# Editing an antibody against a Mannheimia LprI-like protein

The target is a lysozyme inhibitor LprI-like N-terminal domain-containing protein from Mannheimia.

Target sequence: MKKYALLIMLPAMATAEVNYSSTFIKCRSNESNNVDLANCISEETNRQEKRLNKVYNQYLKTLSPNHSKAFKEAQRAWIKYKDLSVKAAAMEYEGGSLAGISSSYKYMDMTIEKADEIEKLLKEANSR

Starting antibody Fv, with heavy (HC) and light (LC) chains each numbered sequentially: VH: EVQLLESGGGLVQPGGSLRLSCAASGFTSDLRAMNWVRQAPGKGLEWVSSIRVIIGFTYYADSVKGRFTISRDNSKNTLYLQMNSLRAEDTAVYYCAGGESSTYFDVWGQGTTVTVSS VL: DIQMTQSPSSLSASVGDRVTITCRSSQRIDDDLNWYQQKPGKAPKLLIFVADILQSGVPSRFRGSGSETDFTLTISGLQPEDSATYYCQQYESLPLTFGGGTKVEIK

In silico complex, binder last:
């Protein structure tokens, strides 16, 4: 075992706090190998990137120009943080077969979490 | 500012193969997703394929699945489209497009022409 | 696949006119719609994204509106440089699909 509790931690981290779509949950429950799971992840990522883009741009429209500028700068920093986090996730497995699935989950999960965060901000902005 | 430049188009017989390239230059860190979009002579636009730059997820139109492969060389900031088993209906101008979002195409190249005929 | 139907396929208008182009999707797509302008021999250019957000550098005479299945691009005060073909494009689901285009000509 290259890493101590890698398999155990991966399933727990992948499912615990992340709000996956019902489509992803159904797709994952039917998977029989890593290729099928990778397809489920890439399709969910596409759906969640769409949601992230929508809530991000809608939220920017509610902001003053200075606030919008600051929020854009924060988002650019988060994108760099996500990119590095995905790379780090792949390195935990040193190029083994789990590296691709781990980095794919990290990319998807971070996208979902950011979309959830901004969606909450947007709903708060719209209720004022 | 990001610039995109396509190359590799040409005349090819049905069943043949071509590889298109798209070189990215300028502020390429702003490229998050890259795409191939084609336009047959006198026709509208058709999305062909997408790749997410960092994670490498790929997506294909049904009309090209199994025949075309999108890929990227991160060290060269170059997008590729390997086109196999070409058909007459693949004749088009092929655009490289992308930008900071996977949902719209805010940067476009000038296109490269692929002609598939006997 | 989500089909995008543009109307009209072409139109001719005078400088200063208000021009309206419609785009209808075969399924509900929320506001997941973009508009592009393409001049002859050139690559398309993004005008509007998320149905109604104007891209930086695009003149304010362009306006997008609509949601769900019915979308409109409006040009208020048509200019000679607006002669082009306009395409809508949905991103609600893969495959990404474009409308058939609307050619705008200046009289």
């Amino acid at each position: 075992m290259k890493k101590y509790a890698l398999l155990i931690m991966l399933p727990a981290m992948a499912t615990a706090e992340v709000n996956y779509s019902s489509t992803f949950i159904k797709c994952r429950s039917n998977e029989s190998n890593n290729v099928d799971l990778a397809n489920c992840i890439s399709e969910e990522t596409n759906r969640q990137e769409k949601r992230l883009n929508k809530v991000y741009n809608q939220y920017l429209k509610t902001l003053s120009p200075n606030h919008s500028k600051a929020f854009k700068e924060a988002q650019r920093a988060w994108i760099k943080y996500k990119d590095l986090s995905v790379k780090a996730a792949a390195m935990e497995y040193e190029g083994g077969s789990l590296a691709g699935i781990s980095s794919s989950y990290k990319y998807m999960d971070m996208t979902i979490e950011k979309a959830d965060e901004i969606e909450k901000l947007l709903k708060e902005a719209n209720s004022r | 500012e990001v610039q995109l430049l396509e190359s590799g188009g040409g005349l090819v017989q049905p069943g043949g193969s071509l590889r298109l390239s798209c070189a990215a230059s300028g502020f390429t860190s702003d490229l998050r997703a890259m795409n191939w979009v084609r336009q047959a002579p006198g026709k509208g636009l058709e999305w062909v394929s997408s790749i997410r730059v960092i994670i490498g997820f790929t997506y294909y139109a049904d009309s090209v699945k199994g025949r075309f492969t999108i890929s990227r060389d991160n060290s060269k900031n170059t997008l590729y489209l390997q086109m196999n088993s070409l058909r007459a209906e693949d004749t088009a101008v092929y655009y490289c497009a992308g930008g900071e979002s996977s949902t719209y195409f805010d940067v476009w190249g000038q296109g490269t022409t692929v002609t598939v005929s006997s | 696949d989500i089909q995008m139907t543009q109307s009209p396929s072409s139109l001719s208008a005078s400088v200063g006119d208000r021009v309206t182009i419609t785009c209808r999707s075969s399924q509900r797509i929320d506001d997941d719609l973009n508009w592009y302008q393409q001049k002859p021999g050139k690559a398309p250019k993004l005008l509007i994204f998320v149905a109604d957000i104007l891209q930086s550098g695009v003149p304010s005479r362009f306006r997008g509106s609509g949601s769900e299945t019915d979308f409109t691009l409006t040009i208020s005060g048509l200019q000679p440089e607006d002669s082009a073909t306009y395409y809508c494009q949905q991103y609600e689901s893969l495959p990404l699909t474009f409308g058939g285009g609307t050619k705008v000509e200046i009289k």

All structures and binding outcomes here are computed predictions, not measurements.

## HC F57Y

Problem: The claim is that HC F57Y makes a better binder than the baseline, our starting design. Agree or disagree?

Solution: Disagree; it is predicted to bind worse. In CDR-H2, HC Phe57 rests against target Ile41, Ser42, Thr45 and Ser104. Tyrosine hydrogen-bonds to Ser104 but loses Ile41, while HC Tyr59 and LC Leu94 lose their packing against target Asn46. The added hydroxyl apparently costs more in fit than it repays.

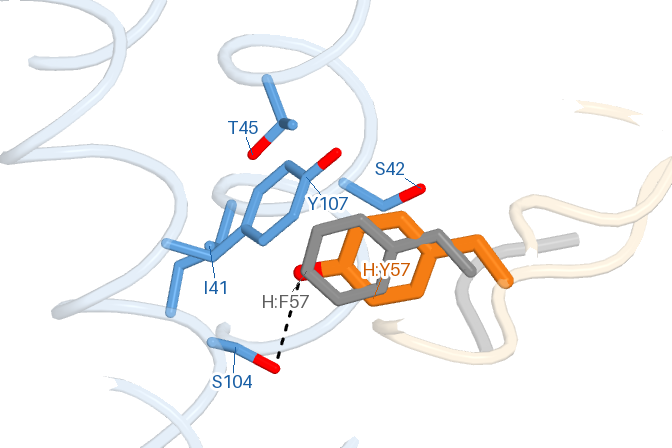
HC F57Y near target Ile41 and Ser104, with the old side chain gray, the new one orange and target residues blue. Dashes in these pictures mark polar contacts in a single prediction; the text counts only contacts that most of the models share.

## HC S101H, S102N and Y104T

Problem: Would you expect these CDR-H3 edits to loosen the binder's hold?

Solution: Yes, the predicted hold loosens. HC His101 and Asn102 preserve the serines' hydrogen bonds to target Asn53 and Glu49, respectively, and add packing, with His101 reaching target Tyr56. HC Thr104 loses tyrosine's faint contact with Asn53. These contacts do not explain the decline.

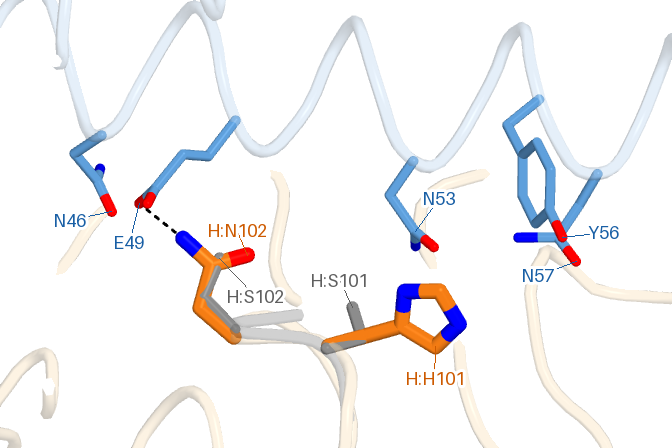
HC S101H and S102N near target Glu49, Asn53 and Tyr56.

## HC T103A, HC Y104F and LC D31G

Problem: How do these edits affect recognition of the target?

Solution: Predicted recognition improves, and all three enter the baseline. HC Ala103 gives up threonine's packing on target Lys50 and hydrogen bond to Asn53. It now sits against Asn53, as does HC Phe104, where tyrosine only grazed it.

In CDR-L1, LC Gly31 drops a salt bridge to target Lys54, while LC Asp30 gains a backbone hydrogen bond there. LC Asp32 loses its bridge to Lys50. A closer fit may outweigh the lost polar contacts, though no single edit can take credit.

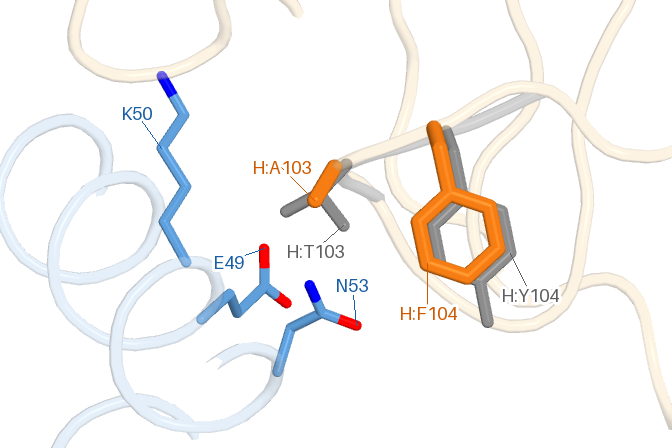
HC T103A and Y104F near target Glu49, Lys50 and Asn53.

## LC L96E

Problem: Determine whether LC L96E retains, exceeds or falls short of the baseline's binding.

Solution: It exceeds it in the prediction and is carried forward. In CDR-L3, LC Leu96 hardly reaches target Lys50, whereas glutamate forms a salt bridge with it. Supplying an opposite charge probably explains the gain, even though the positive HC Arg52 now also lies near Lys50.

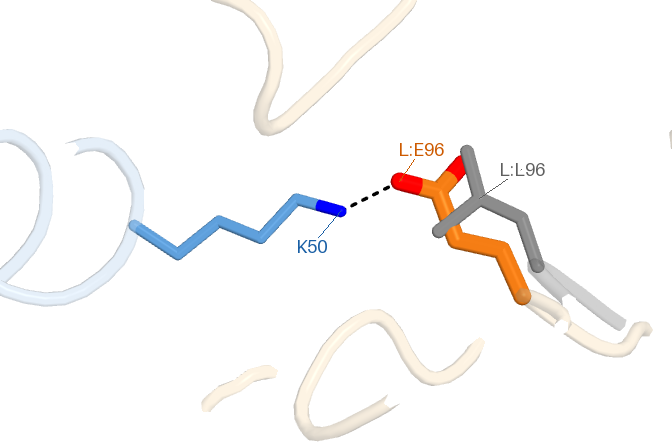
LC L96E beside target Lys50.

## HC I54K, HC I55Y and LC D32A

Problem: The claim is that this candidate binds better than the baseline. Agree or disagree?

Solution: Disagree; predicted binding is far worse, so the baseline stands. HC Lys54 lies against target Asp83 as isoleucine did, forming no salt bridge. HC Tyr55 keeps target Tyr107 but trades Ser103 and Ser104 for Val86 and a hydrogen bond to Asp83. HC Phe57 loses target Ile41, and LC Ala32 cannot maintain aspartate's bridge to target Lys54. Either the rearranged packing or the missing charge could be responsible.

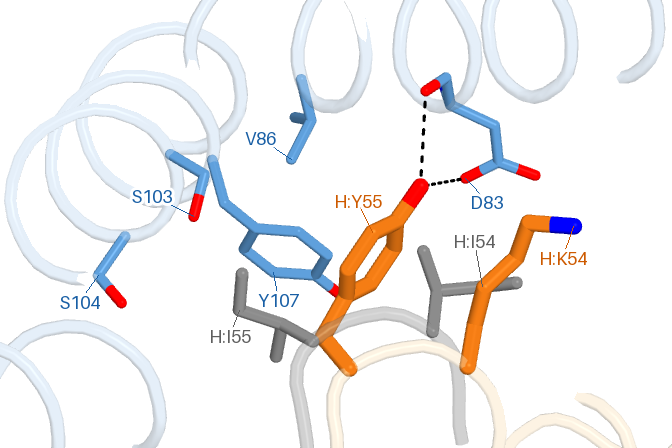
HC I54K and I55Y near target Asp83, Val86 and Tyr107.

## HC A103F

Problem: Would you expect HC A103F to loosen the binder's hold?

Solution: Yes, the modelled hold weakens. HC Ala103 packs against target Asn53, and phenylalanine extends that contact to Glu49 and Lys50. However, neighbouring HC Ser102 loses its hydrogen bond to Glu49. The ring may be too bulky for this polar patch.

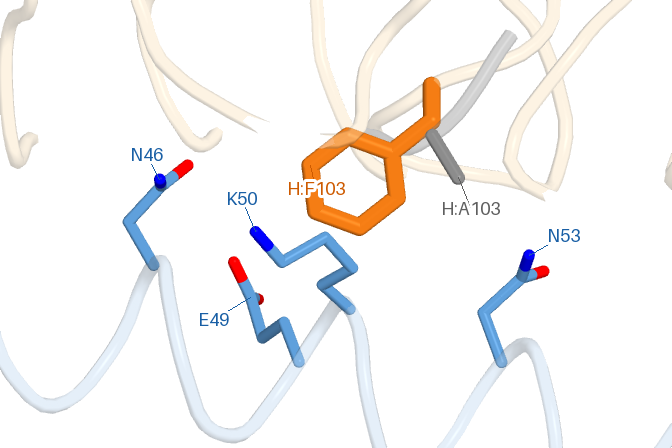
HC A103F near target Glu49, Lys50 and Asn53.

## HC R32K, HC A103F and LC E96L

Problem: What does this combination do to recognition?

Solution: Predicted recognition suffers greatly. In CDR-H1, HC Arg32 packs against target Ile79 and bridges to Asp83. Lysine loses both contacts despite having the same charge, perhaps because it lacks arginine's reach. HC Phe103 again spreads across target Glu49, Lys50 and Asn53. LC Leu96 forfeits the bridge to Lys50, although LC Glu92 forms one. Since A103F alone costs less, the other edits probably add to the damage.

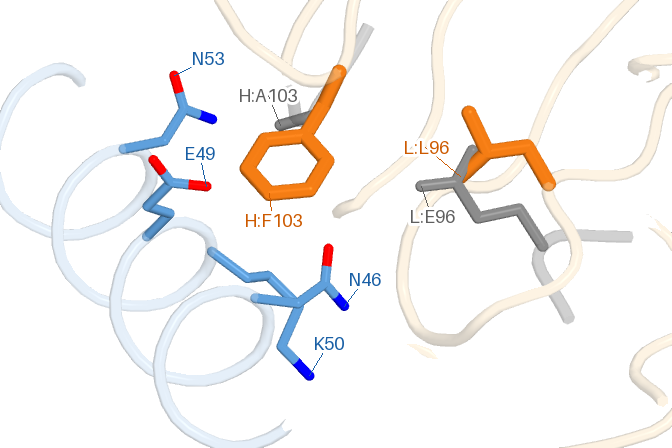
HC A103F and LC E96L near target Glu49, Lys50 and Asn53.

## HC Y59D

Problem: Determine whether HC Y59D retains, exceeds or falls short of the baseline's binding.

Solution: It falls far short in the model. HC Tyr59 hydrogen-bonds to the backbone of target Ser42 and packs against Ser42 and Asn46. Aspartate makes no lasting contact, probably because it is too short. The effect spreads: LC Leu94 loses Asn46, and HC Ser102 loses its hydrogen bond to target Glu49.

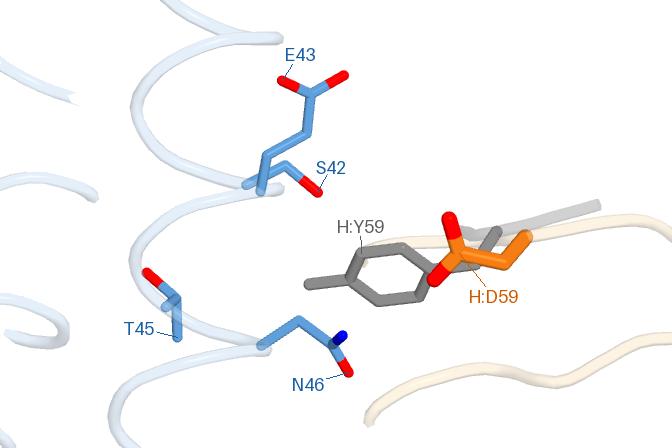
HC Y59D near target Ser42, Glu43 and Asn46.

## HC R32Y, LC D30E and LC E96K

Problem: The claim is that these edits improve on the baseline. Agree or disagree?

Solution: Disagree; the candidate is predicted to bind far worse. Its placement is too uncertain to describe new contacts. In the baseline, HC Arg32, LC Asp30 and LC Glu96 form salt bridges with target Asp83, Lys54 and Lys50, respectively. The edits remove the first charge, lengthen the second side chain and reverse the third charge, plausibly disrupting several anchors at once.

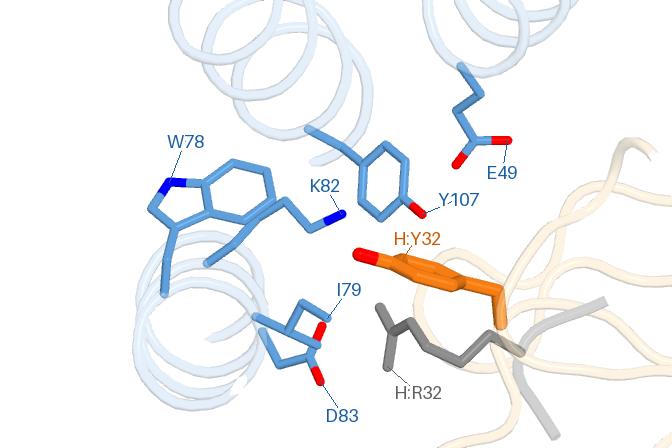
HC R32Y with target Ile79, Lys82 and Asp83.

## HC F57Q

Problem: Would you expect HC F57Q to loosen the binder's hold?

Solution: Yes, the predicted hold is much looser. HC Gln57 keeps target Ser42 and Thr45 but loses phenylalanine's contacts with Ile41 and Ser104, and HC Ile55 slips off target Ser103. Together with the smaller loss from tyrosine, this suggests the site favors an aromatic ring, preferably a nonpolar one.

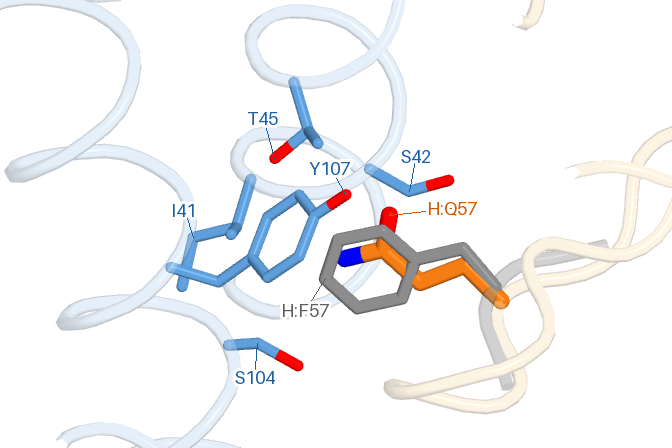
HC F57Q near target Ile41, Ser42, Thr45 and Ser104.

## HC F104H and LC Y91V

Problem: How does this pair affect recognition?

Solution: Recognition improves in the prediction, and both edits join the baseline. HC Phe104 only brushes target Asn53 in the preceding baseline, whereas histidine's polar ring hydrogen-bonds to it. In CDR-L3, LC Val91 replaces tyrosine's packing on target Lys50 with a backbone hydrogen bond. Both bonds may help, but their contributions cannot be separated.

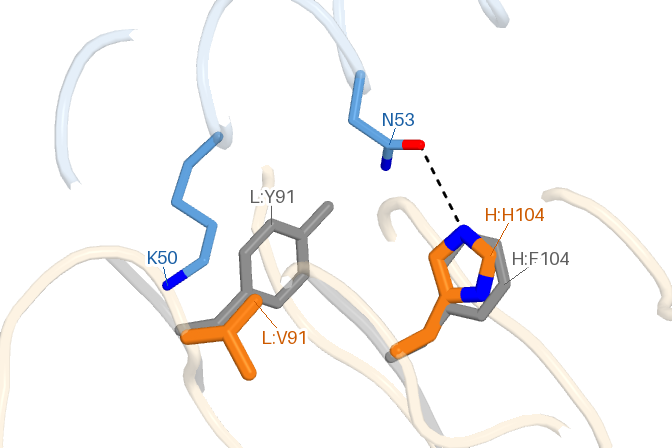
HC F104H and LC Y91V near target Lys50 and Asn53.

## HC R52E, HC S102D and LC D30Y

Problem: Determine whether this candidate retains, exceeds or falls short of the baseline's binding.

Solution: Its computed binding falls short. HC Arg52 hydrogen-bonds to target Asn46 and bridges to Glu49; glutamate loses both, gaining a hydrogen bond to target Tyr107. HC Asp102 loses serine's bond to Glu49, which now faces two new negative charges that probably repel it. LC Tyr30 keeps the backbone hydrogen bond to target Lys54 but loses the salt bridge.

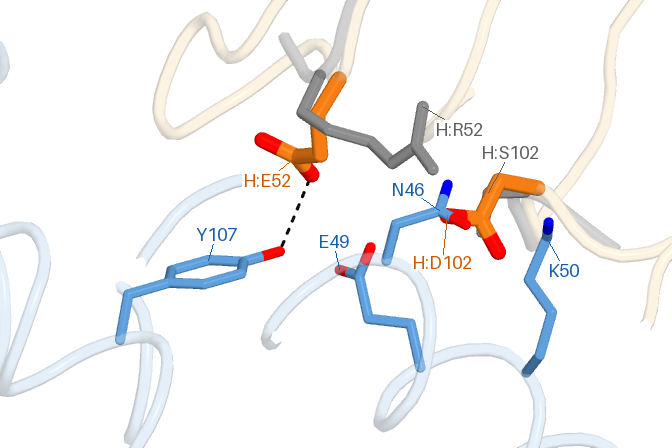
HC R52E and S102D near target Asn46, Glu49 and Tyr107.

## HC R52H and S102D

Problem: The claim is that this pair makes a better binder than the baseline. Agree or disagree?

Solution: Disagree; it is predicted to bind worse. HC His52 hydrogen-bonds to target Glu49 but lacks arginine's salt bridge and its bond to Asn46. HC Asp102 packs against target Glu49 and Lys50, again replacing a hydrogen bond with a like-charge encounter. Glu49 seems to prefer the original partners, though neither edit is tested alone.

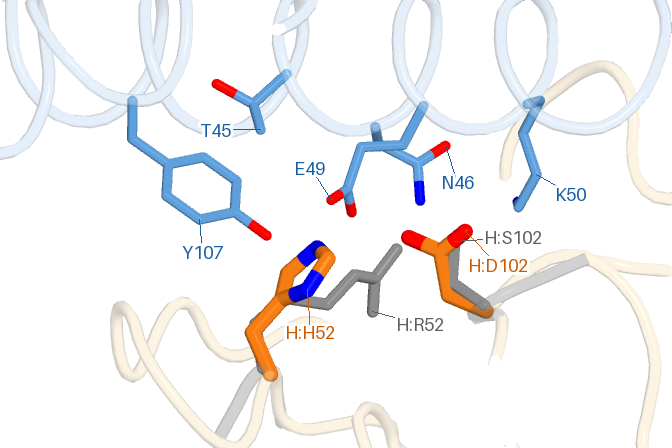
HC R52H and S102D near target Asn46, Glu49 and Lys50.

## HC F57Y, HC S102G and LC I53V

Problem: Would you expect these edits to loosen the binder's hold?

Solution: Yes, the modelled hold loosens. HC Tyr57 again loses target Ile41 while hydrogen-bonding to Ser104. HC Gly102 lacks the hydroxyl that bonded to target Glu49. In CDR-L2, LC Val53 only skims target Asn57 and Lys61, which isoleucine packed against. F57Y is unfavorable alone, so the other edits' costs remain uncertain.

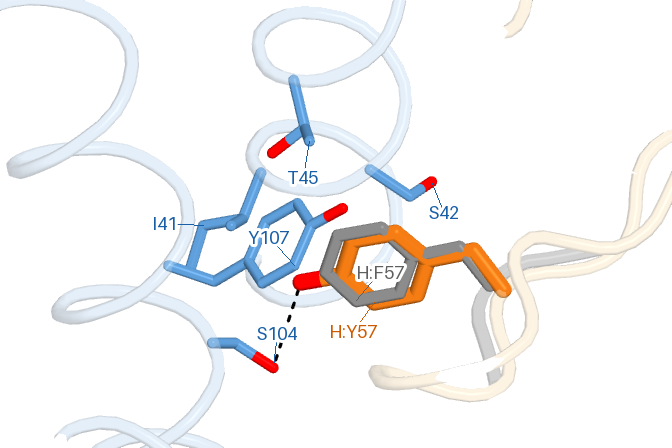
HC F57Y near target Ile41, Thr45 and Ser104.

## The resulting design

The best design carries HC T103A and Y104H (by way of phenylalanine), plus LC D31G, Y91V and L96E. It is predicted to bind far better than the start, with a confidently modelled interface.

Final sequence: VH: EVQLLESGGGLVQPGGSLRLSCAASGFTSDLRAMNWVRQAPGKGLEWVSSIRVIIGFTYYADSVKGRFTISRDNSKNTLYLQMNSLRAEDTAVYYCAGGESSAHFDVWGQGTTVTVSS VL: DIQMTQSPSSLSASVGDRVTITCRSSQRIDGDLNWYQQKPGKAPKLLIFVADILQSGVPSRFRGSGSETDFTLTISGLQPEDSATYYCQQVESLPETFGGGTKVEIK

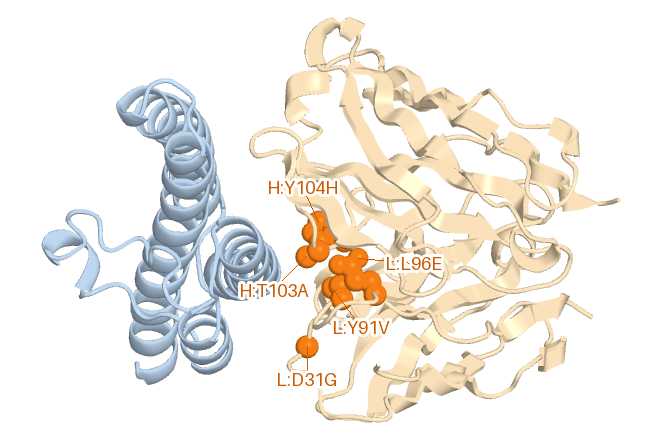
The final complex, with the target pale blue, the binder pale orange and side chains that differ from the start as orange spheres.

## What this target wants

The predictions favor matched charges across this helical surface. LC Glu96 pairs with target Lys50, the one gain isolated to a single edit. LC Asp30 and Asp32 pair with target Lys54, while HC Arg32 and Arg52 meet target Asp83 and Glu49. LC Asp52 and HC Glu100 also bridge to target Lys61 and Arg76, though neither is tested.

They also favor two aromatics in CDR-H2: HC Phe57 against target Ile41 and Thr45, and HC Tyr59 reaching target Ser42 and Asn46. In CDR-H3, the preferred combination has a small residue at HC 103, with HC Ser101, Ser102 and His104 hydrogen-bonding to target Asn53 and Glu49.

The models argue against polar replacements at HC 57, a short acid at HC 59, a bulky ring at HC 103, negative charges beside target Glu49, and removing the partners of target Lys50 or Asp83.